The starting design is a nanobody directed at CGI121, a subunit of the EKC/KEOPS complex from Medioppia subpectinata. It sits against a patch of helices and adjoining loops, mainly through CDR1 and CDR2.

Target: MTKPLKCRLFLDSYETRIALYESIHNLPQILQLMQTNDNLCLINAKTVFDVNHLLCAINKSIGYKMIDKLITKQVNKEILFSLSLSKNITDSLNTFGVKPSDHTLPIIAISVDQINDTLNTYFFDQIDGKALPIESLKCLRDDSLIDRIYKLKDTSSESEKWDLIVSRLATKDII

Starting design: QVQLQESGGGLVQPGGSLRLSCAASGTLSSYYLQGWYRQAPGKERELVASIIIGDITSYAESVEGRFTISRDNVKNTLYLQMNSLKPEDTAMYYCRDRKYDSWGQGTQVTVSS

Computed backbone of the complex, before any changes:
């Protein structure tokens, strides 16, 4: 059985768990759970370049939470906003987020919180879906969509695309 | 080691009610996805009702408004209250808990006059 990827952040003060699903059959139930639990996030896997792209967004969002500067007021929305080049919150949520009708799309499920949160422990046990190895993300992402979102050339190498994504996200808050 | 045991099935007239129970030899916990499935002869097993953490429920369209899933952590039991039963509800009913990835023997529900 495929287990969530676990990563520790901010000198082990936070833990994030990340799983990739081919589809989520009880998507409306999970979306309802998220309405009262802002440390749970669902992301359209087609929009994510790789795991590092995702970890950068999570790390930035938790950093803002720790200094009480969340732009979106909710960690899960902040993660989606941090993936986006847009300064429009609604556009960012629509691009990277998941709607009830998306039950057949590949979805990334994330939990993030301080250690000892019971829901972080059991979130993935709530999901009715086929978990895939996180390495499958590269095969499931939509390269032409990602190129449009981040203004990348299809002739660029993987490494060049990653450098551009990172640099453009880093300069979003300055410009 | 943990076995799920369904009970409460039987023969009932159309419009009648039954309450199915699912017990475990181990712990049934509200921290896990739990559900009721059914299988009619010659058909595939289908999800009827499910419940996740926070008691958030979901139902198949064919049973919504008539069936209610619930659980009692003190009694360590998952329930399916079935009202306004129809002949189309005739099937073998199974409970499942995501922690225990196995099927029990089920309990037969037969709706006929």
């Amino acid at each position: 059985m495929t287990k969530p990827l676990k990563c520790r952040l901010f000198l082990d003060s936070y833990e994030t768990r990340i799983a990739l699903y081919e589809s989520i059959h009880n998507l409306p139930q999970i979306l309802q759970l998220m309405q009262t639990n802002d440390n749970l996030c669902l992301i359209n896997a087609k929009t994510v370049f790789d795991v590092n792209h995702l970890l950068c967004a999570i790390n930035k969002s938790i950093g803002y939470k720790m200094i009480d500067k969340l732009i979106t007021k909710q960690v899960n929305k902040e993660i989606l906003f941090s993936l986006s080049l847009s300064k429009n919150i609604t556009d960012s949520l629509n691009t990277f987020g998941v709607k009830p009708s998306d039950h057949t799309l590949p979805i990334i499920a994330i939990s993030v919180d301080q250690i000892n949160d019971t829901l972080n422990t059991y979130f993935f046990d709530q999901i009715d879906g086929k978990a895939l190895p996180i390495e499958s993300l590269k095969c499931l992402r939509d390269d032409s969509l990602i190129d449009r979102i981040y203004k990348l050339k299809d002739t660029s190498s993987e490494s060049e695309k990653w450098d551009l994504i990172v640099s453009r996200l880093a300069t979003k808050d300055i410009i | 080691q943990v076995q799920l045991q369904e009970s409460g099935g039987g023969l009932v007239q159309p419009g009648g009610s039954l309450r199915l129970s699912c017990a475990a030899s181990g712990t049934l916990s509200s921290y896990y996805l739990q559900g009721w499935y059914r299988q009619a002869p010659g058909k595939e097993r289908e999800l009827v009702a499910s419940i996740i953490i926070g008691d958030i429920t979901s139902y198949a369209e064919s049973v919504e408004g008539r069936f209610t899933i619930s659980r009692d952590n003190v009694k360590n039991t998952l329930y399916l209250q079935m009202n306004s039963l129809k002949p189309e509800d005739t099937a073998m009913y199974y409970c499942r808990d995501r922690k225990y990835d196995s099927w029990g023997q089920g309990t037969q529900v037969t709706v006929s006059s």

The binder's CDR1 lies along the target's Tyr122 to Asp128, its CDR2 covers the helix bearing Gln29, Gln32 and Leu33, and its CDR3 reaches Asp125 and Ile127. Numbering is sequential along each chain and follows no antibody scheme. All structures and binding effects here are computed, with none measured in a laboratory. Each round mutates the best design so far, the parent sequence.

## Round 1: Positions 33 and 98

What happens when the binder's Leu33 goes to Asn and Arg98 to Trp? Leu33 rests on the target's Gln126 and Asp128 and shares a backbone hydrogen bond with Asp125. Arg98 touches Asp125 and bonds to the Ile127 backbone.

The pair is expected to reduce affinity. Asn33 bonds to the Gln126 backbone and Trp98 to Asp128, but the old bonds disappear, as does the contact between binder Ile52 and target Leu33. The new bonds apparently fail to compensate.

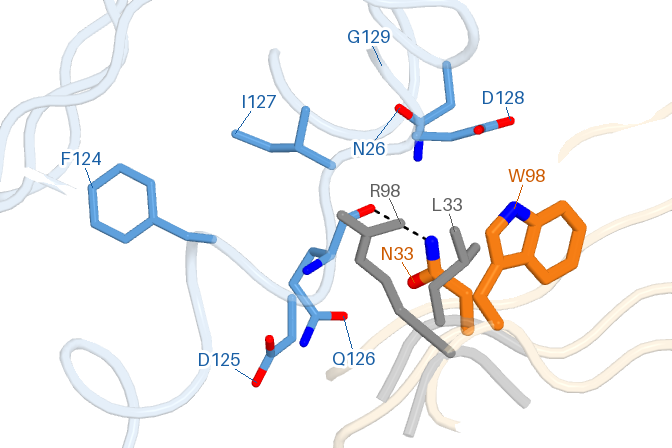
Leu33 to Asn and Arg98 to Trp near Asp125 through Asp128, with old side chains gray, new ones orange and target residues blue. Throughout, dashed lines are the polar contacts of just the one model drawn; the discussion ignores those that don't recur across predictions.

## Round 2: Positions 31 and 33

How does the binder fare with Tyr31 to Phe and Leu33 to Thr? Tyr31 leans on the target's Thr118 and Tyr122, and its backbone bonds to Gln126. Leu33 meets Asp125, Gln126 and Asp128.

This is a far poorer predicted binder, with no reliable placement on the target. Shortening Leu33 may weaken the packing beside its backbone bond, though the missing tyrosine hydroxyl could also matter.

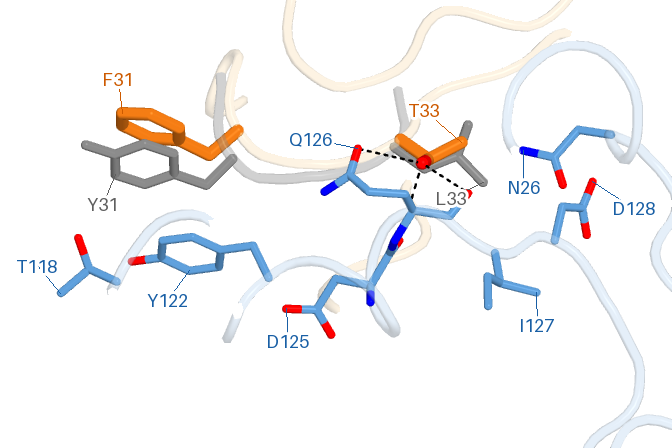
Tyr31 to Phe and Leu33 to Thr beside the target's Tyr122, Asp125 and Gln126.

## Round 3: Positions 50 and 56

What about Ser50 to Leu with Ile56 to Val? Both binder residues hydrogen-bond to the target's Gln29, Ile56 through its backbone. Ile56 also lies against Gln29, Gln32 and Leu33.

The variant scores far below the parent sequence, and its pose is uncertain. Leucine adds bulk and lacks serine's hydroxyl, while valine covers less helix, so either could be responsible.

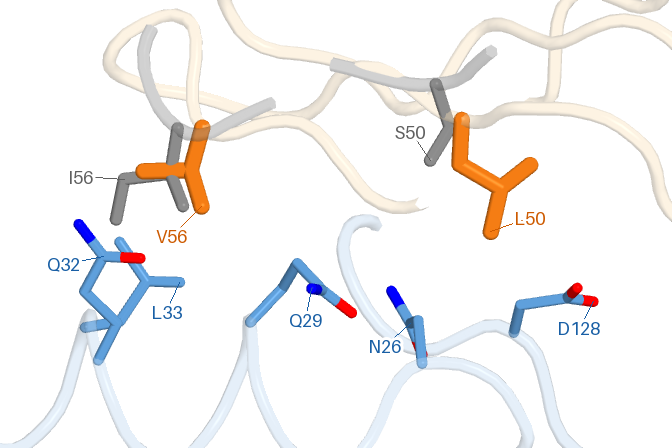
Ser50 to Leu and Ile56 to Val near the target's Gln29, Gln32 and Leu33.

## Round 4: Positions 31 and 56

What follows from Tyr31 to Asn and Ile56 to Leu? In the binder, Tyr31 contacts the target's Thr118, Tyr122 and Gln126, while Ile56 contacts Gln29, Gln32 and Leu33.

Together they are expected to enhance affinity, and both enter the parent sequence. The backbone bonds survive, Asn31 gives up Thr118, and Leu56 stops packing against Gln29. Elsewhere, binder Tyr37 gains a hydrogen bond to Asp128. The binder may be settling more comfortably, but neither mutation can be credited alone.

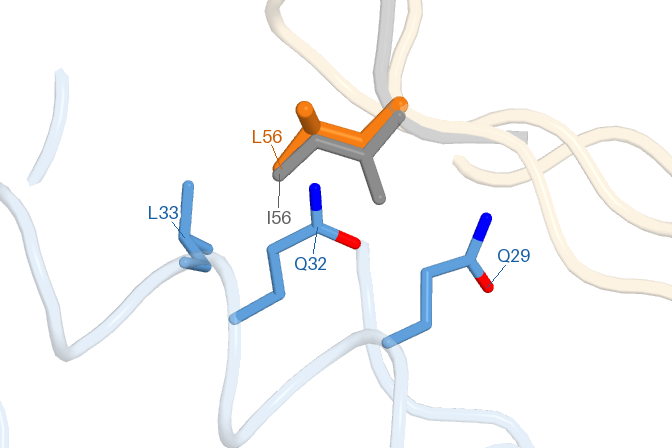
Ile56 to Leu beside the target's Gln29, Gln32 and Leu33.

## Round 5: Position 52

What does Ile52 to Asn do? This binder isoleucine nestles among the target's Gln29, Leu33 and Gln126.

Predicted affinity falls sharply, and no dependable pose emerges. Ile52 bridges both stretches of the site, and a polar amide probably cannot replace its hydrophobic packing.

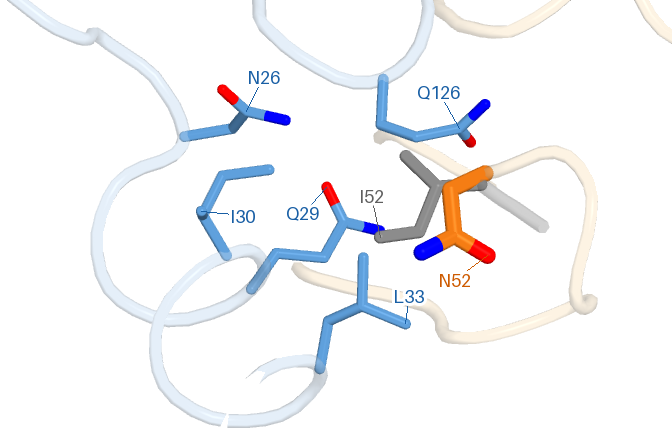
Ile52 to Asn, laid onto the parent's pose, near the target's Gln29, Leu33 and Gln126.

## Round 6: Positions 32 and 52

How do Tyr32 to Lys and Ile52 to Thr compare? The binder's Tyr32 lies against the target's Tyr122 and Asp125, and Ile52 against Gln29, Leu33 and Gln126.

The result is a much poorer predicted binder, again without a clear placement. Threonine is branched like isoleucine but smaller and more polar, which fits a need for hydrophobic bulk. Losing the ring at 32 may contribute too.

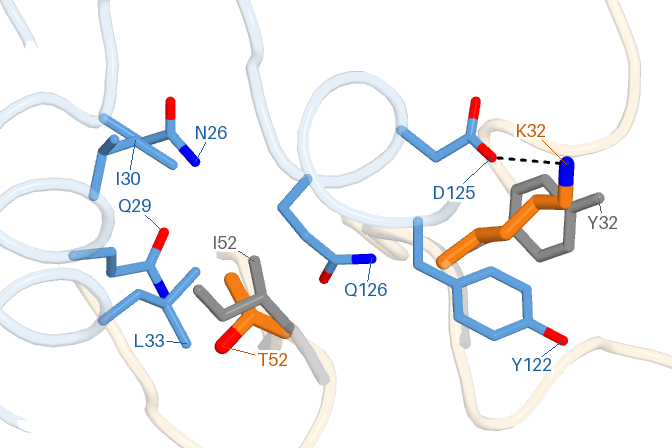
Tyr32 to Lys and Ile52 to Thr near the target's Leu33, Tyr122 and Gln126.

## Round 7: Positions 34 and 101

Do Gln34 to Leu and Asp101 to Lys matter? Neither binder residue has a lasting contact with the target.

Predicted affinity hardly moves, and the parent sequence stays. Leu34 remains out of contact, while Lys101 reaches the target's Met1. A chain end is often mobile and may offer little grip.

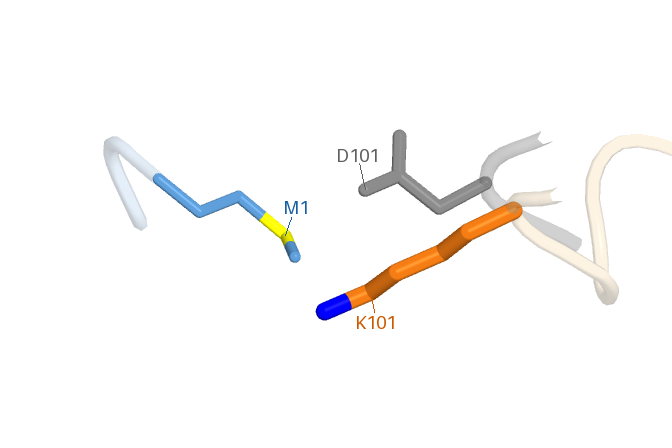
Asp101 to Lys beside the target's Met1.

## Round 8: Position 58

What is the effect of Ser58 to Gly? The binder's serine rests against the target's Gln29.

The variant scores far above the parent sequence and replaces it. Gly58 only grazes Gln29, so added contact does not explain the gain. Removing the side chain may relieve crowding or let the CDR2 backbone adjust.

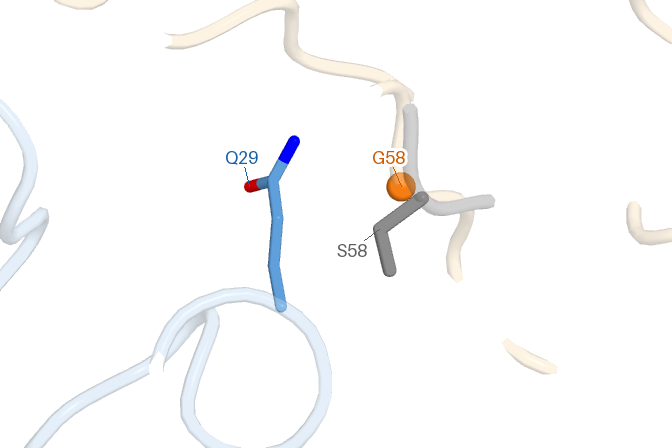
Ser58 to Gly next to the target's Gln29.

## Round 9: Position 98

What changes with Arg98 to Asn? In the current binder, the arginine hydrogen-bonds to the target's Ile127 backbone.

Expected affinity is about the same, so Arg98 remains. Asn98 bonds to the backbone of both Asp125 and Ile127. A neutral amide seems to serve as well as a positive charge here.

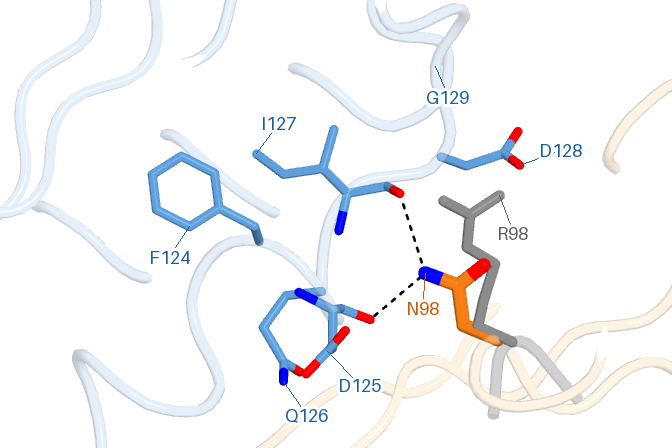
Arg98 to Asn along the target's Asp125 through Asp128.

## Round 10: Position 30

Does Ser30 to Arg make a difference? This CDR1 serine has no consistent contact with the target.

The variant scores level with the parent sequence and is not kept. Arginine finds no steady partner either, which probably explains the lack of effect.

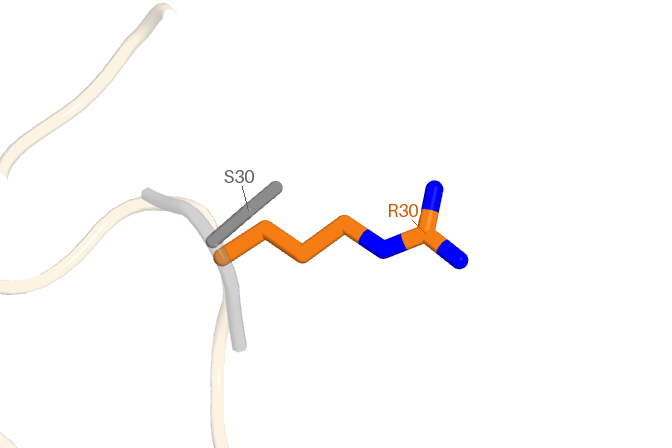
Ser30 to Arg, with no target residue close enough to draw.

## Round 11: Positions 50 and 58

What comes of Ser50 to Thr with Gly58 to Val? The binder's Ser50 now bonds to the target's Gln29 through both backbone and side chain, while Gly58 brushes the same residue.

The pair is expected to reduce affinity greatly, and the pose becomes unreliable. Threonine keeps a hydroxyl, but both mutations add branching near Gln29. Crowding is plausible, though its source is unresolved.

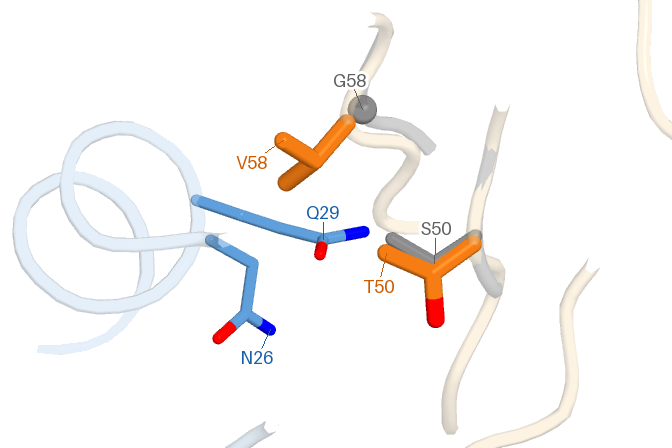
Ser50 to Thr and Gly58 to Val, laid onto the parent's pose, near the target's Asn26 and Gln29.

## Round 12: Position 57

How does Thr57 to Tyr play out? The binder's threonine only skims the target's Gln29 and Gln32.

Predicted binding is essentially unchanged, and Thr57 stays. Tyrosine makes the same faint contacts, suggesting that its ring points away from the interface.

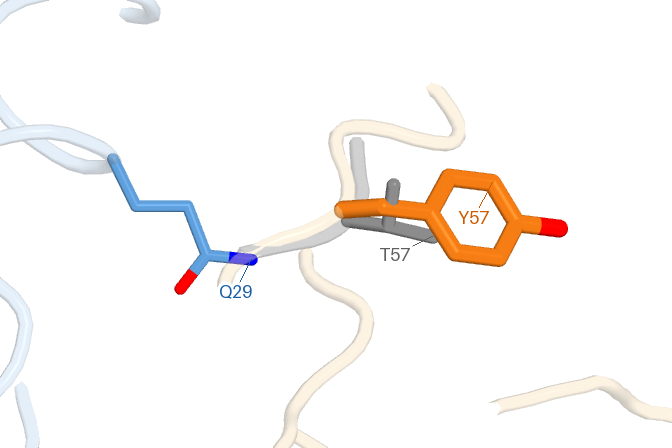
Thr57 to Tyr near the target's Gln29.

## Round 13: Positions 31 and 50

Where do Asn31 to Leu and Ser50 to His lead? The binder's Asn31 touches the target's Tyr122 and bonds to Gln126 through its backbone. Ser50 bonds to Gln29.

This design scores below the parent sequence. Leu31 preserves the old contacts. His50 touches Gln29 but no longer bonds to it, bonding to Asn26 instead. That makes position 50 the likelier cause, without isolating it.

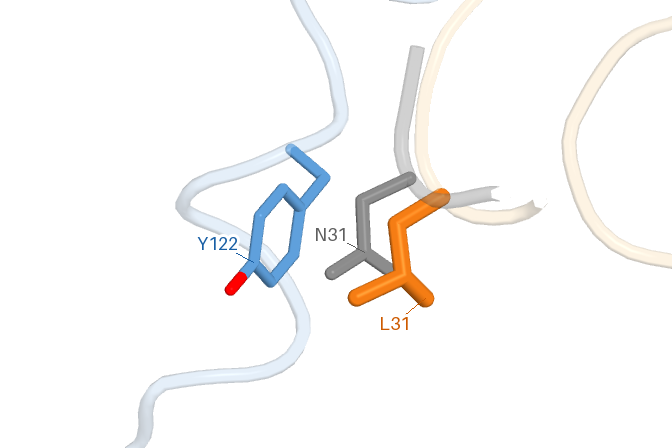
Asn31 to Leu beside the target's Tyr122.

## Round 14: Positions 51 and 52

What if the binder takes Ile51 to Gln and Ile52 to Gln? Ile51 is only marginally in contact with the target's Gln29, whereas Ile52 sits among Gln29, Leu33 and Gln126.

Expected affinity drops steeply, with no trustworthy pose. Another polar residue at 52 fits the earlier losses, although Gln51 might also disturb the nanobody's own fold.

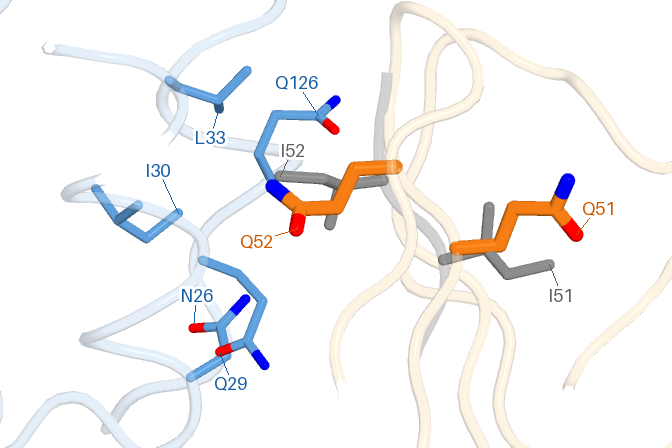
Ile51 to Gln and Ile52 to Gln near the target's Gln29, Leu33 and Gln126.

## Round 15: Position 50

What does Ser50 to Tyr do on its own? The binder's serine holds the target's Gln29 through backbone and side-chain hydrogen bonds.

The mutant is a far poorer predicted binder. Tyr50 presses against Asn26 and Gln29 and still bonds to Gln29, but its backbone bond is gone. Binder Leu56 also loses its backbone bond to Gln29, while Thr57 gains one. The ring seems to shift CDR2, consistent with every larger residue tried here appearing in a lower-scoring design.

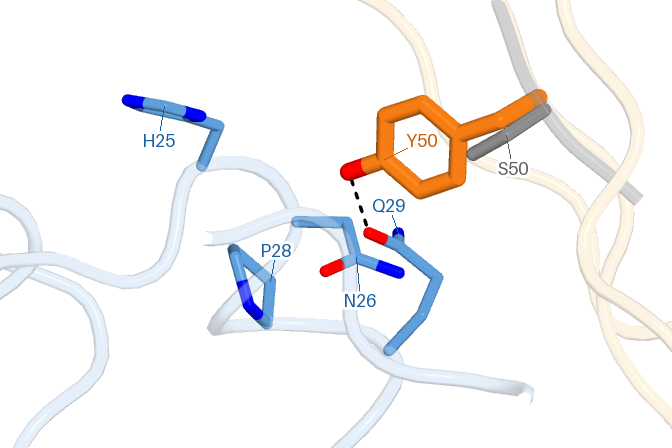
Ser50 to Tyr beside the target's Asn26 and Gln29.

## Round 16: Positions 32 and 51

How does the binder respond to Tyr32 to Phe and Ile51 to Val? Tyr32 contacts the target's Tyr122 and Asp125, and Ile51 lightly touches Gln29.

The variant scores on a par with the parent sequence, which is retained. Both replacements keep the old contacts, though binder Arg98 loses its bond to Ile127. The hydroxyl at 32 appears dispensable.

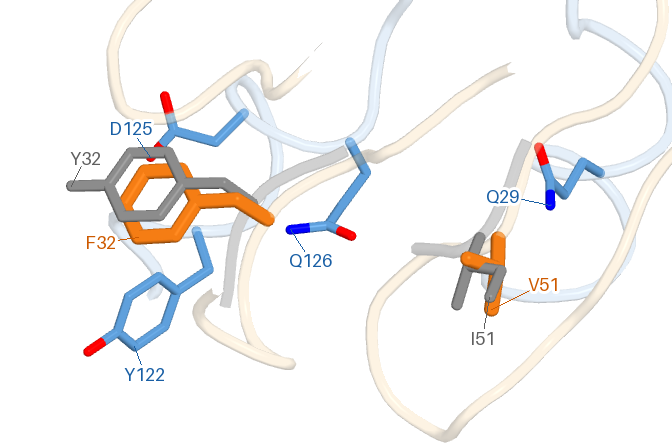
Tyr32 to Phe and Ile51 to Val near the target's Gln29, Tyr122 and Asp125.

## What this target wants

The best design carries Tyr31 to Asn, Ile56 to Leu and Ser58 to Gly. It is a far better predicted binder than the start, with a confidently modelled interface.

Best design: QVQLQESGGGLVQPGGSLRLSCAASGTLSSNYLQGWYRQAPGKERELVASIIIGDLTGYAESVEGRFTISRDNVKNTLYLQMNSLKPEDTAMYYCRDRKYDSWGQGTQVTVSS

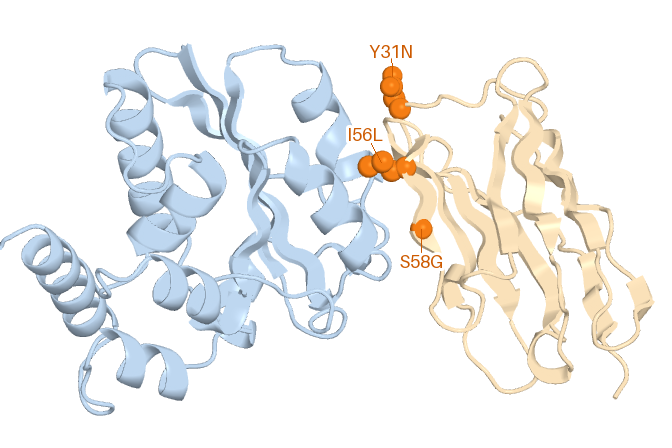
The whole final complex, with the target pale blue, the binder pale orange and the changed side chains as orange spheres.

Around the target's Gln29, the predictions favor small binder residues: serine at 50 for hydrogen bonding and glycine at 58. Nearby they favor hydrophobic ones, with binder Ile52 and Ile53 against the target's Leu33 and Gln126, and binder Leu56 against Gln32 and Leu33. Ile53 was never varied.

Along the target's Tyr122 to Asp128, the favored binder has Asn31, an aromatic ring at 32, Leu33, and a hydrogen-bond donor such as Arg or Asn at 98, although the evidence for 31 to 33 comes from paired mutations. The target's Asp128 is met by binder Tyr37, Leu47 and a salt bridge from Arg96, all untested by mutation.

The mutations tried at binder positions 30, 34, 57 and 101 bring no predicted gain. Above all, the predictions argue against polar residues at 52 and added bulk at 50, even when that bulk makes new contacts.